# Substitutions in a minibinder against a HypC/HybG/HupF chaperone

The target is a HypC/HybG/HupF family hydrogenase formation chaperone from Candidatus Gottesmanbacteria.

Target sequence: MCFTVPVKVLQVVGNKAMIEGGRTVSLTGDLTVKKGEYLQVAGGLAVARLSREEGMKVRLLIKSLS

Starting binder sequence: HHEKEEAKREVERIKKNAKNMSVEELIRAVERFLEYLEKLGEPVGVELVRFNLRLIRRLKKEKREKAARILLNEVLNLIESFLRRRQ

Folding the sequences together gives this model.
Amino acid sequence: MCFTVPVKVLQVVGNKAMIEGGRTVSLTGDLTVKKGEYLQVAGGLAVARLSREEGMKVRLLIKSLS
Amino acid sequence: HHEKEEAKREVERIKKNAKNMSVEELIRAVERFLEYLEKLGEPVGVELVRFNLRLIRRLKKEKREKAARILLNEVLNLIESFLRRRQ
């Protein structure tokens, strides 16, 4: 299953974000994010910050497929 | 010949040829598949593809071509999954 799923940010420490599922991702460049917001990840890269509302909307959209 | 079967063959052709296509050519191919998903009545697929296209265009503007290509490949896989769905 290759759907791109936004992941919730649980904590930010330096240039790393702890995401749901217990993993961390590096925040590249000037990408910033807050706890409770979402990250779009592709190929192991944090490519975009999503607001809480946008991230929740996309996740619900993906869940409707199951 | 089913239009859906033709679309499946086309997405596979694009995926095989993707490394020989520009990011802009791939975006245009995805936009054509988006129109087809609209015709098939796949509104969830349409919204997901539109969302990811927005991100791809941002990556292209930021000169992050490798990331854009990775996400484009994921979008092509997403389109293929919708084309293979029953019902």

All structures and binding outcomes here are computed predictions, not measurements.

## R54Y/A67Y/I70Y

Q: How does R54Y/A67Y/I70Y bind compared with the starting design, which is the first reference?

A: It is predicted to bind about as well, so the reference stays. On binder helix 4, Tyr67 hydrogen-bonds to target Gln40 and rests against Val47, which alanine only grazed. Tyr70 trades target Ala42 for a hydrogen bond to the Thr4 backbone, while Tyr54 on helix 3 hardly reaches the target. The binder shifts, gaining salt bridges but losing packing by its Leu55 and Phe82, and these changes may cancel.

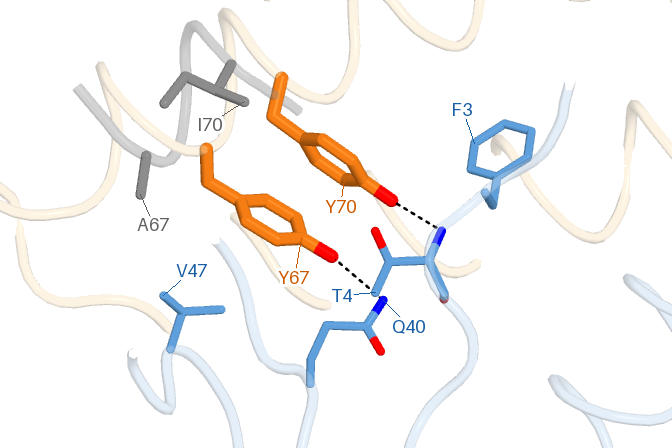
I70Y and A67Y near target Phe3, Thr4, Gln40 and Val47, with the old binder laid onto the new pose, old side chains gray, new ones orange and target residues blue. These views use one predicted model apiece and draw its polar contacts as dashes; only those that persist from model to model count as bonds in the text.

## R64V

Q: What does R64V do to the interaction?

A: It is predicted to loosen it. Arg64, in a binder loop, only brushes target Thr28, Ala46 and Val47, yet the valine mutant cannot be placed reliably on the target. Those light contacts explain little, though the loop may prefer a polar side chain.

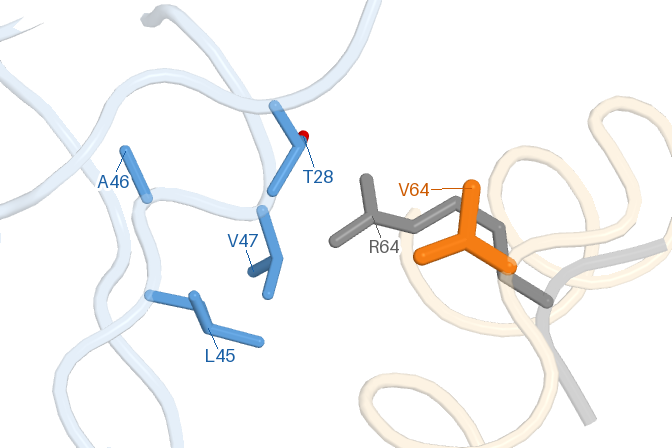
R64V beside target Thr28, Leu45, Ala46 and Val47.

## E47W/R64L/F82L

Q: How should E47W/R64L/F82L rank against the reference?

A: Below it in predicted binding. In the reference, binder Glu47 and Phe82 lie against Leu61 and Leu65 of the target's helix, respectively. The mutant's placement is uncertain, and no substitution can be blamed alone, although loop position 64 again turns hydrophobic.

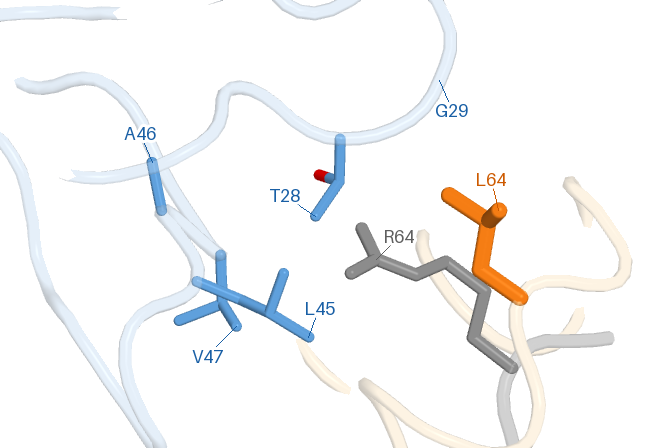
R64L near target Thr28, Gly29 and Leu45 to Val47.

## L59M/R64L/R85Y

Q: Is L59M/R64L/R85Y a gain-of-binding mutant?

A: No, it is expected to lose binding. Beforehand, Leu59 on binder helix 3 covers target Val47, and Arg85 on helix 4 skims target Leu65. No dependable structure shows what their replacements do. A hydrophobic residue at 64 is the recurring suspect, but the other substitutions may contribute.

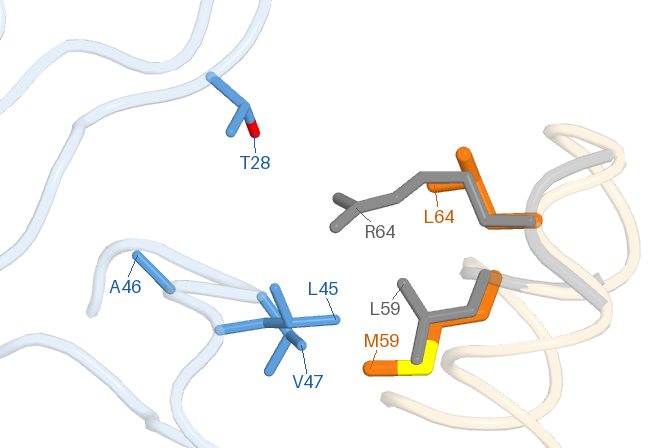
R64L and L59M near target Thr28 and Leu45 to Val47, with the mutant laid onto the earlier pose.

## V44L/A67I/F82L

Q: Does V44L/A67I/F82L improve complementarity at the interface?

A: No, predicted binding is essentially unchanged. Binder Leu44 keeps valine's contacts with target Leu61 and Leu65, and binder Leu82 still meets Leu65. Ile67 on helix 4 settles against target Leu45, which alanine scarcely reached. These nonpolar exchanges largely preserve the existing fit and are not kept.

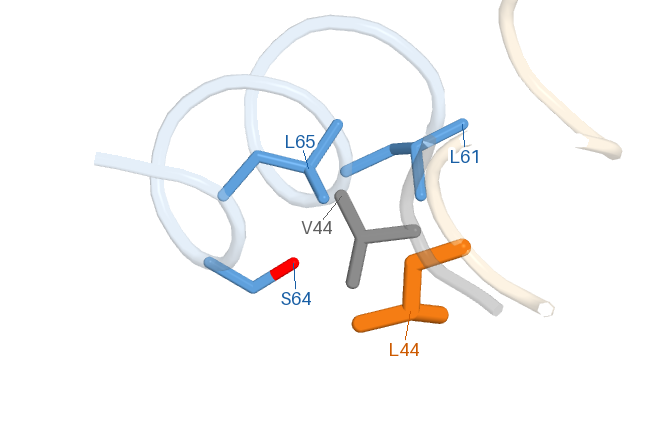
V44L facing target Leu61, Ser64 and Leu65.

## E74N

Q: How does the E74N mutant bind compared with the reference?

A: It is modelled to bind much as the reference does. Glu74 on binder helix 4 hydrogen-bonds to target Thr4, whereas the shorter asparagine only skirts target Cys2, Thr4 and Ala42. That bond seems dispensable, perhaps because water can satisfy the same groups.

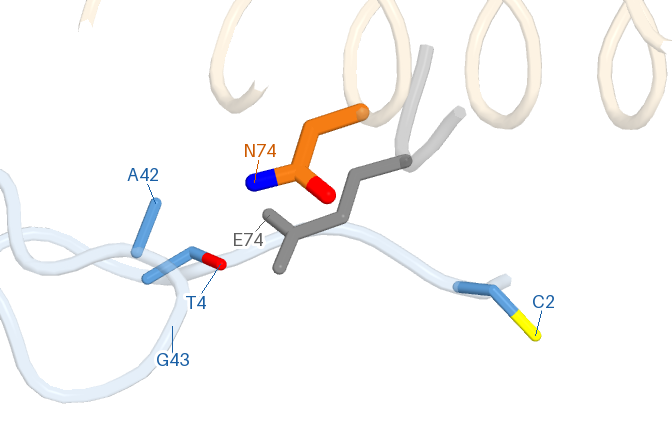
E74N near target Cys2, Thr4, Ala42 and Gly43.

## L78S

Q: What effect does L78S have on the interaction?

A: It tightens the predicted interaction greatly, and this mutant becomes the reference. Serine on binder helix 4 still touches target Phe3, as leucine did. Around it, binder Val49 now meets target Phe3, binder Arg85 meets target Cys2, and binder Leu48 reaches target Leu65. A smaller side chain plausibly lets the target's N-terminal loop nestle between the binder's helices.

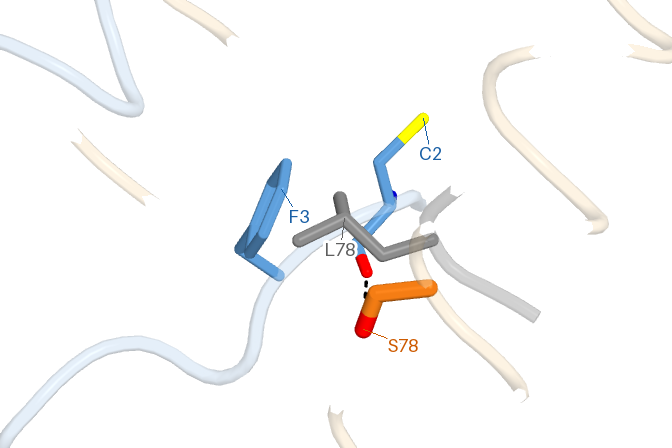
L78S beside target Cys2 and Phe3.

## V44I

Q: Where does V44I rank against the reference?

A: About level in computed binding, so it is not adopted here. On binder helix 3, isoleucine lies against target Leu61 and Leu65 just as valine does. The patch appears to accept an extra carbon without rewarding it.

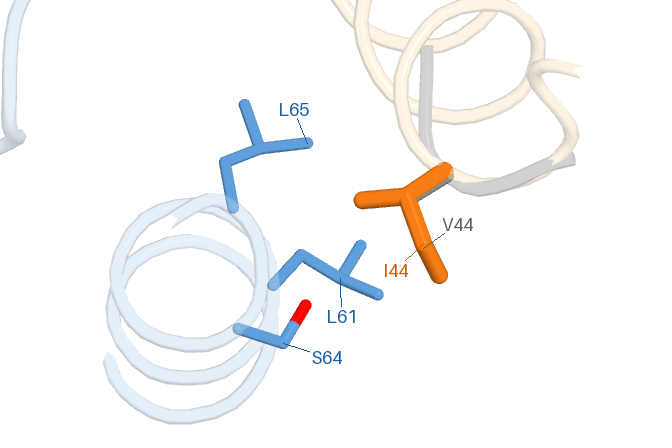
V44I facing target Leu61, Ser64 and Leu65.

## V44I/R58F/E74H

Q: Should V44I/R58F/E74H count as a gain of binding?

A: No, a large loss is predicted, and no reliable arrangement emerges. In the reference, binder Arg58 grazes target Arg49, while binder Glu74 bonds to target Thr4 and leans on Ala42. Since V44I alone is neutral, suspicion falls on the new rings at 58 and 74, whose effects cannot be separated.

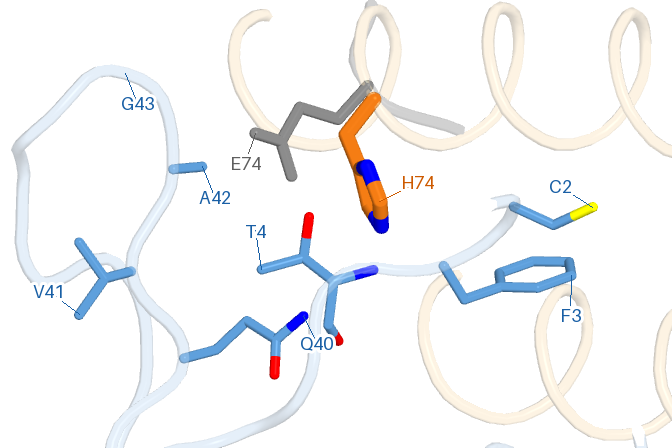
E74H among target Cys2 to Thr4 and Gln40 to Gly43, with the mutant laid onto the earlier pose.

## E62K

Q: Does E62K make the binder a better match for the target?

A: Yes, predicted binding improves, and E62K joins L78S in the reference. Glu62 on binder helix 3 has no lasting target contact, but lysine forms a salt bridge with Asp30 in a target loop. Reversing the charge probably turns a mild repulsion into an attraction.

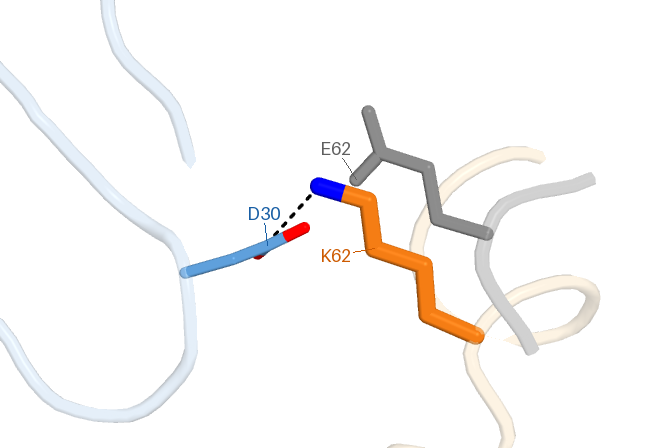
E62K opposite target Asp30.

## L71R

Q: How does L71R compare with the reference in binding?

A: It is predicted to bind far more weakly. Leu71 on binder helix 4 sits against Ala42 in a target strand. The mutant yields no trustworthy complex, so the cause is inferred: a long, charged side chain would be costly to bury at this nonpolar contact.

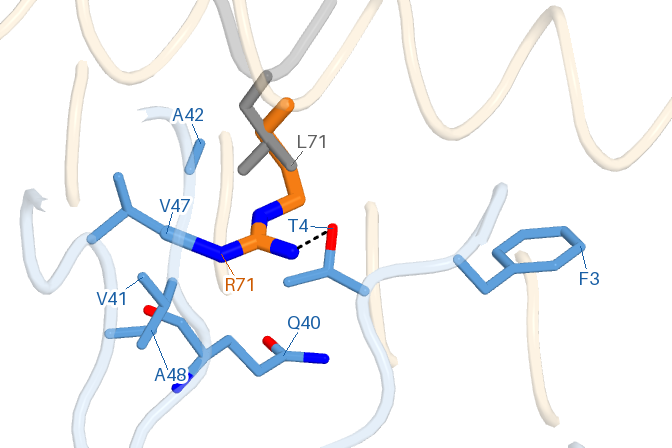
L71R near target Phe3, Gln40, Ala42 and Val47.

## R64D

Q: What happens to the interaction with R64D?

A: Nothing notable is predicted, and the reference stands. Aspartate gives up arginine's faint contacts with target Thr28, Ala46 and Val47, and binder Leu71 slips off target Ala42. Because the opposite charge is tolerated where valine was not, this loop position seems to need polarity more than positive charge.

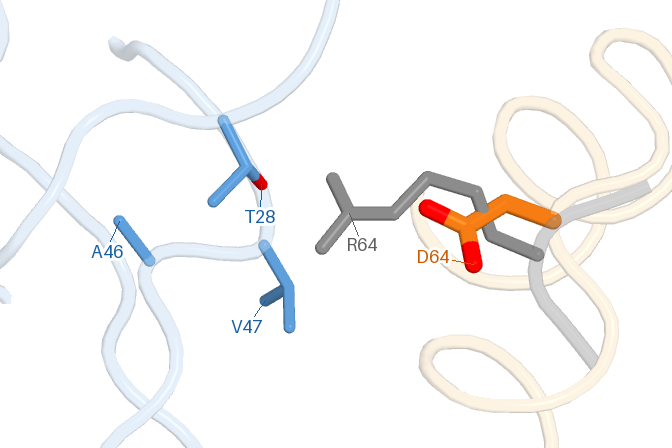
R64D near target Thr28, Ala46 and Val47.

## V44I/F51Y/N77A

Q: How should V44I/F51Y/N77A be ranked against the reference?

A: Above it in predicted binding, and all three substitutions are carried forward. Tyr51 on binder helix 3 keeps phenylalanine's contacts with target Leu50 and Val58, and adds packing and a hydrogen bond with Gln40. Binder Ile44 keeps the same partners, position 77 stays clear of the target, and binder Glu74 loses its bond to target Thr4. The tyrosine hydroxyl is an appealing explanation, but no mutant isolates it, and alanine could also stabilize helix 4.

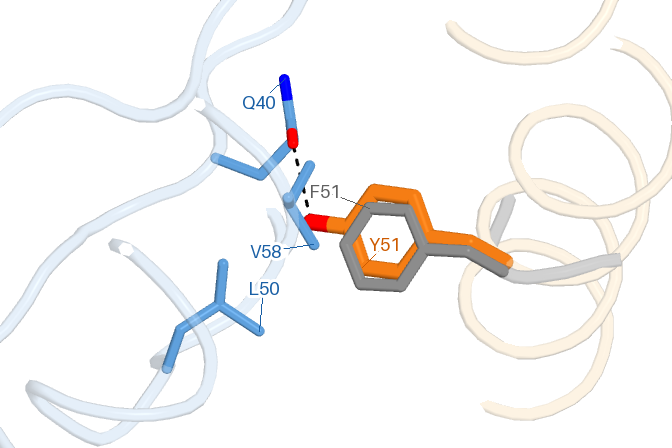
F51Y among target Gln40, Leu50 and Val58.

## E47W/R64W/R85A

Q: Does E47W/R64W/R85A gain binding?

A: No, computed binding falls sharply. Binder Trp47 adds target Val58 to its Leu61 contact, while binder Tyr51 loses target Val58 and Leu50, suggesting that the rings compete. Binder Trp64 lies on target Thr28 and Leu45 but forfeits the hydrogen bond that Arg64 now makes to the target's Ala46 backbone. Binder Ala85 drops a slight contact with target Cys2. Each substitution's share of the loss is unknown.

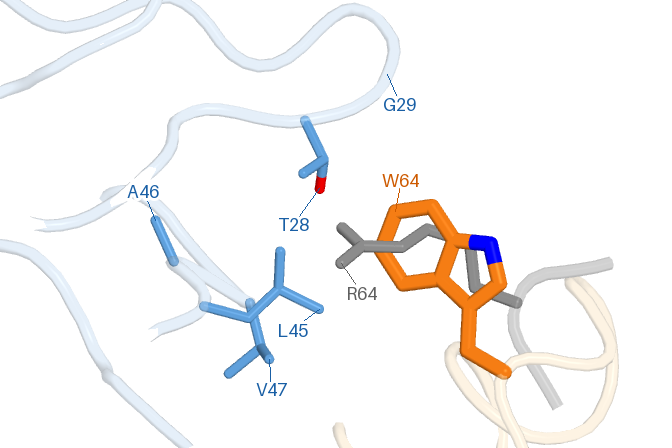
R64W beside target Thr28, Gly29 and Leu45 to Val47.

## L59R

Q: Does L59R improve the fit to the target?

A: No, predicted binding is much worse. In place of leucine's packing on target Val47, arginine bonds to that residue's backbone, touches target Leu31 and forms a salt bridge with Asp30. Other contacts appear too, but binder Tyr51 and Leu55 both let go of target Gln40. The new polar links apparently fail to repay that disruption along helix 3.

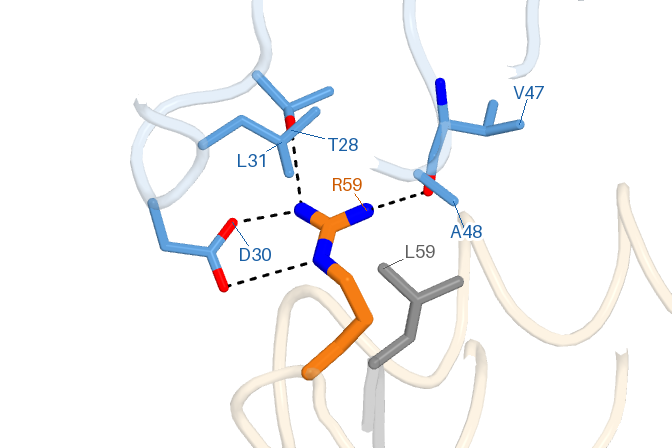
L59R near target Asp30, Leu31 and Val47, with the old binder laid onto the new pose.

## G45A

Q: How does the G45A mutant bind relative to the reference?

A: It is expected to bind about equally, so glycine stays. Alanine on binder helix 3 just reaches target Leu65, where glycine has no regular contact, and binder Phe82 parts from target Phe3. Alanine generally suits helices better, but no net benefit shows here.

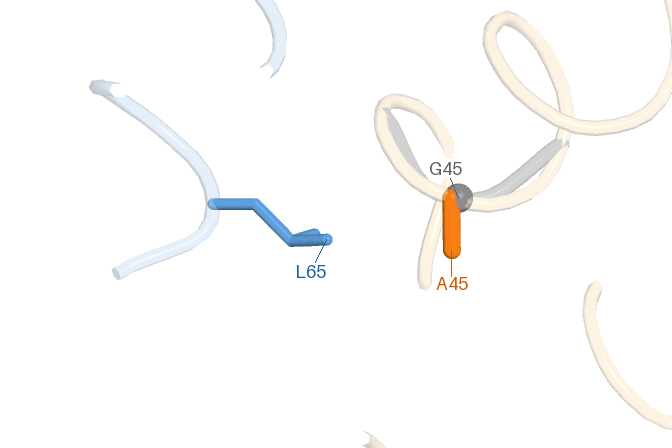
G45A near target Leu65.

## E47R

Q: What does E47R do to the interaction?

A: It loosens the modelled interaction. Arginine on binder helix 3 retains the contact with target Leu61. Elsewhere, binder Glu74 regains its bond to target Thr4 and binder Phe82 loses target Phe3. Nearby target Lys57 may make a positive charge less welcome than glutamate, though the contacts do not establish this.

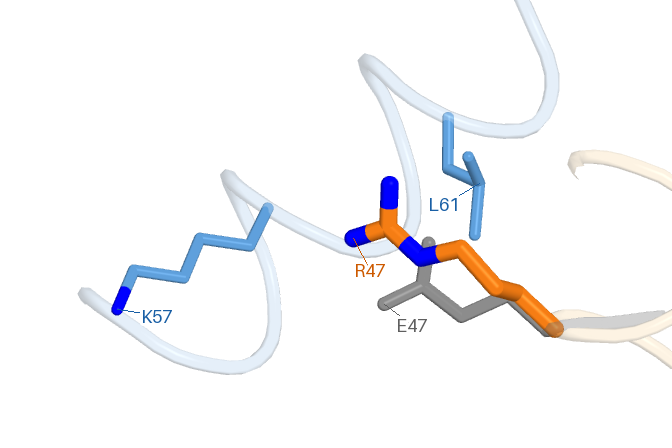
E47R beside target Lys57 and Leu61.

## N52R

Q: Where does N52R stand against the reference?

A: Far below it in predicted binding. Asn52 on binder helix 3 lightly touches target Phe3, whereas arginine presses against it and hydrogen-bonds to target Gln40 and the Thr4 backbone. Despite further gains, binder Tyr51 loses packing on target Gln40, binder Glu74 its bond to the target's Gly43 backbone, and binder Phe82 its contact with target Cys2. A bulky charge probably crowds this part of the interface.

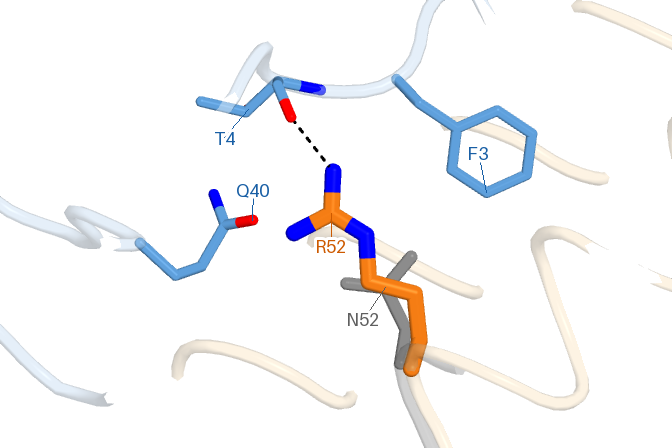
N52R among target Phe3, Thr4 and Gln40.

## L40I

Q: Does L40I improve complementarity with the target?

A: No, predicted binding worsens greatly. Neither side chain at this site on binder helix 2 makes sustained target contact, yet binder Ile44 loses target Leu61 and binder Ser81 loses target Cys2. Direct contacts cannot explain this; isoleucine's branching near the backbone may disturb the binder's own packing.

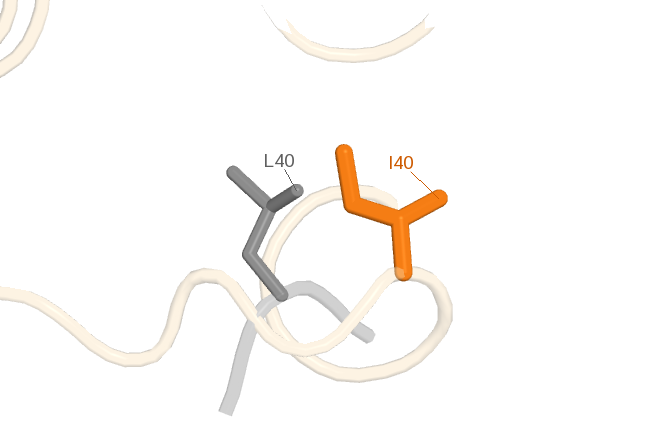
L40I with the old binder laid onto the new pose and no target residue close enough to draw.

## V44I/F51Y/E62K/N77A/L78S

The best design carries these five substitutions. It is predicted to bind far better than the starting design, and its interface is modelled with confidence.

Final sequence: HHEKEEAKREVERIKKNAKNMSVEELIRAVERFLEYLEKLGEPIGVELVRYNLRLIRRLKKKKREKAARILLNEVLASIESFLRRRQ

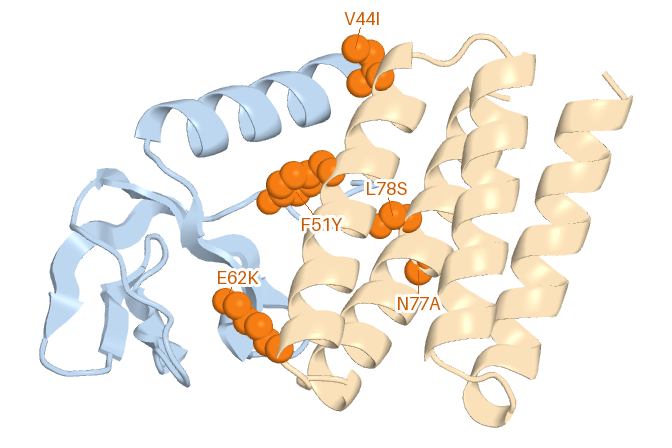
The whole final complex, with the target pale blue, the binder pale orange and side chains that differ from the start as orange spheres.

The predictions favor a mostly nonpolar face on binder helices 3 and 4. An aliphatic residue at 44, together with Leu48, covers the target's helix around Leu61 and Leu65. Binder Leu55, Leu59, Ile70 and Leu71 cover the target's strands at Ala42, Val47 and Ala48, and a tyrosine at 51 combines aromatic packing with a hydrogen bond to target Gln40.

The largest predicted gain comes from a small residue at 78. In the final design, this serine bonds to the backbone of target Cys2, while binder Leu48, Val49 and Phe82 gather around target Phe3. Among the charged positions, the predictions favor lysine at 62 opposite target Asp30, a polar residue at 64, and glutamate over arginine at 47.

They disfavor arginine at binder positions 52, 59 and 71, hydrophobic residues at 64, and isoleucine in place of Leu40. Added hydrogen bonds or salt bridges do not appear worth having when they displace the packing around binder Tyr51 and target Gln40.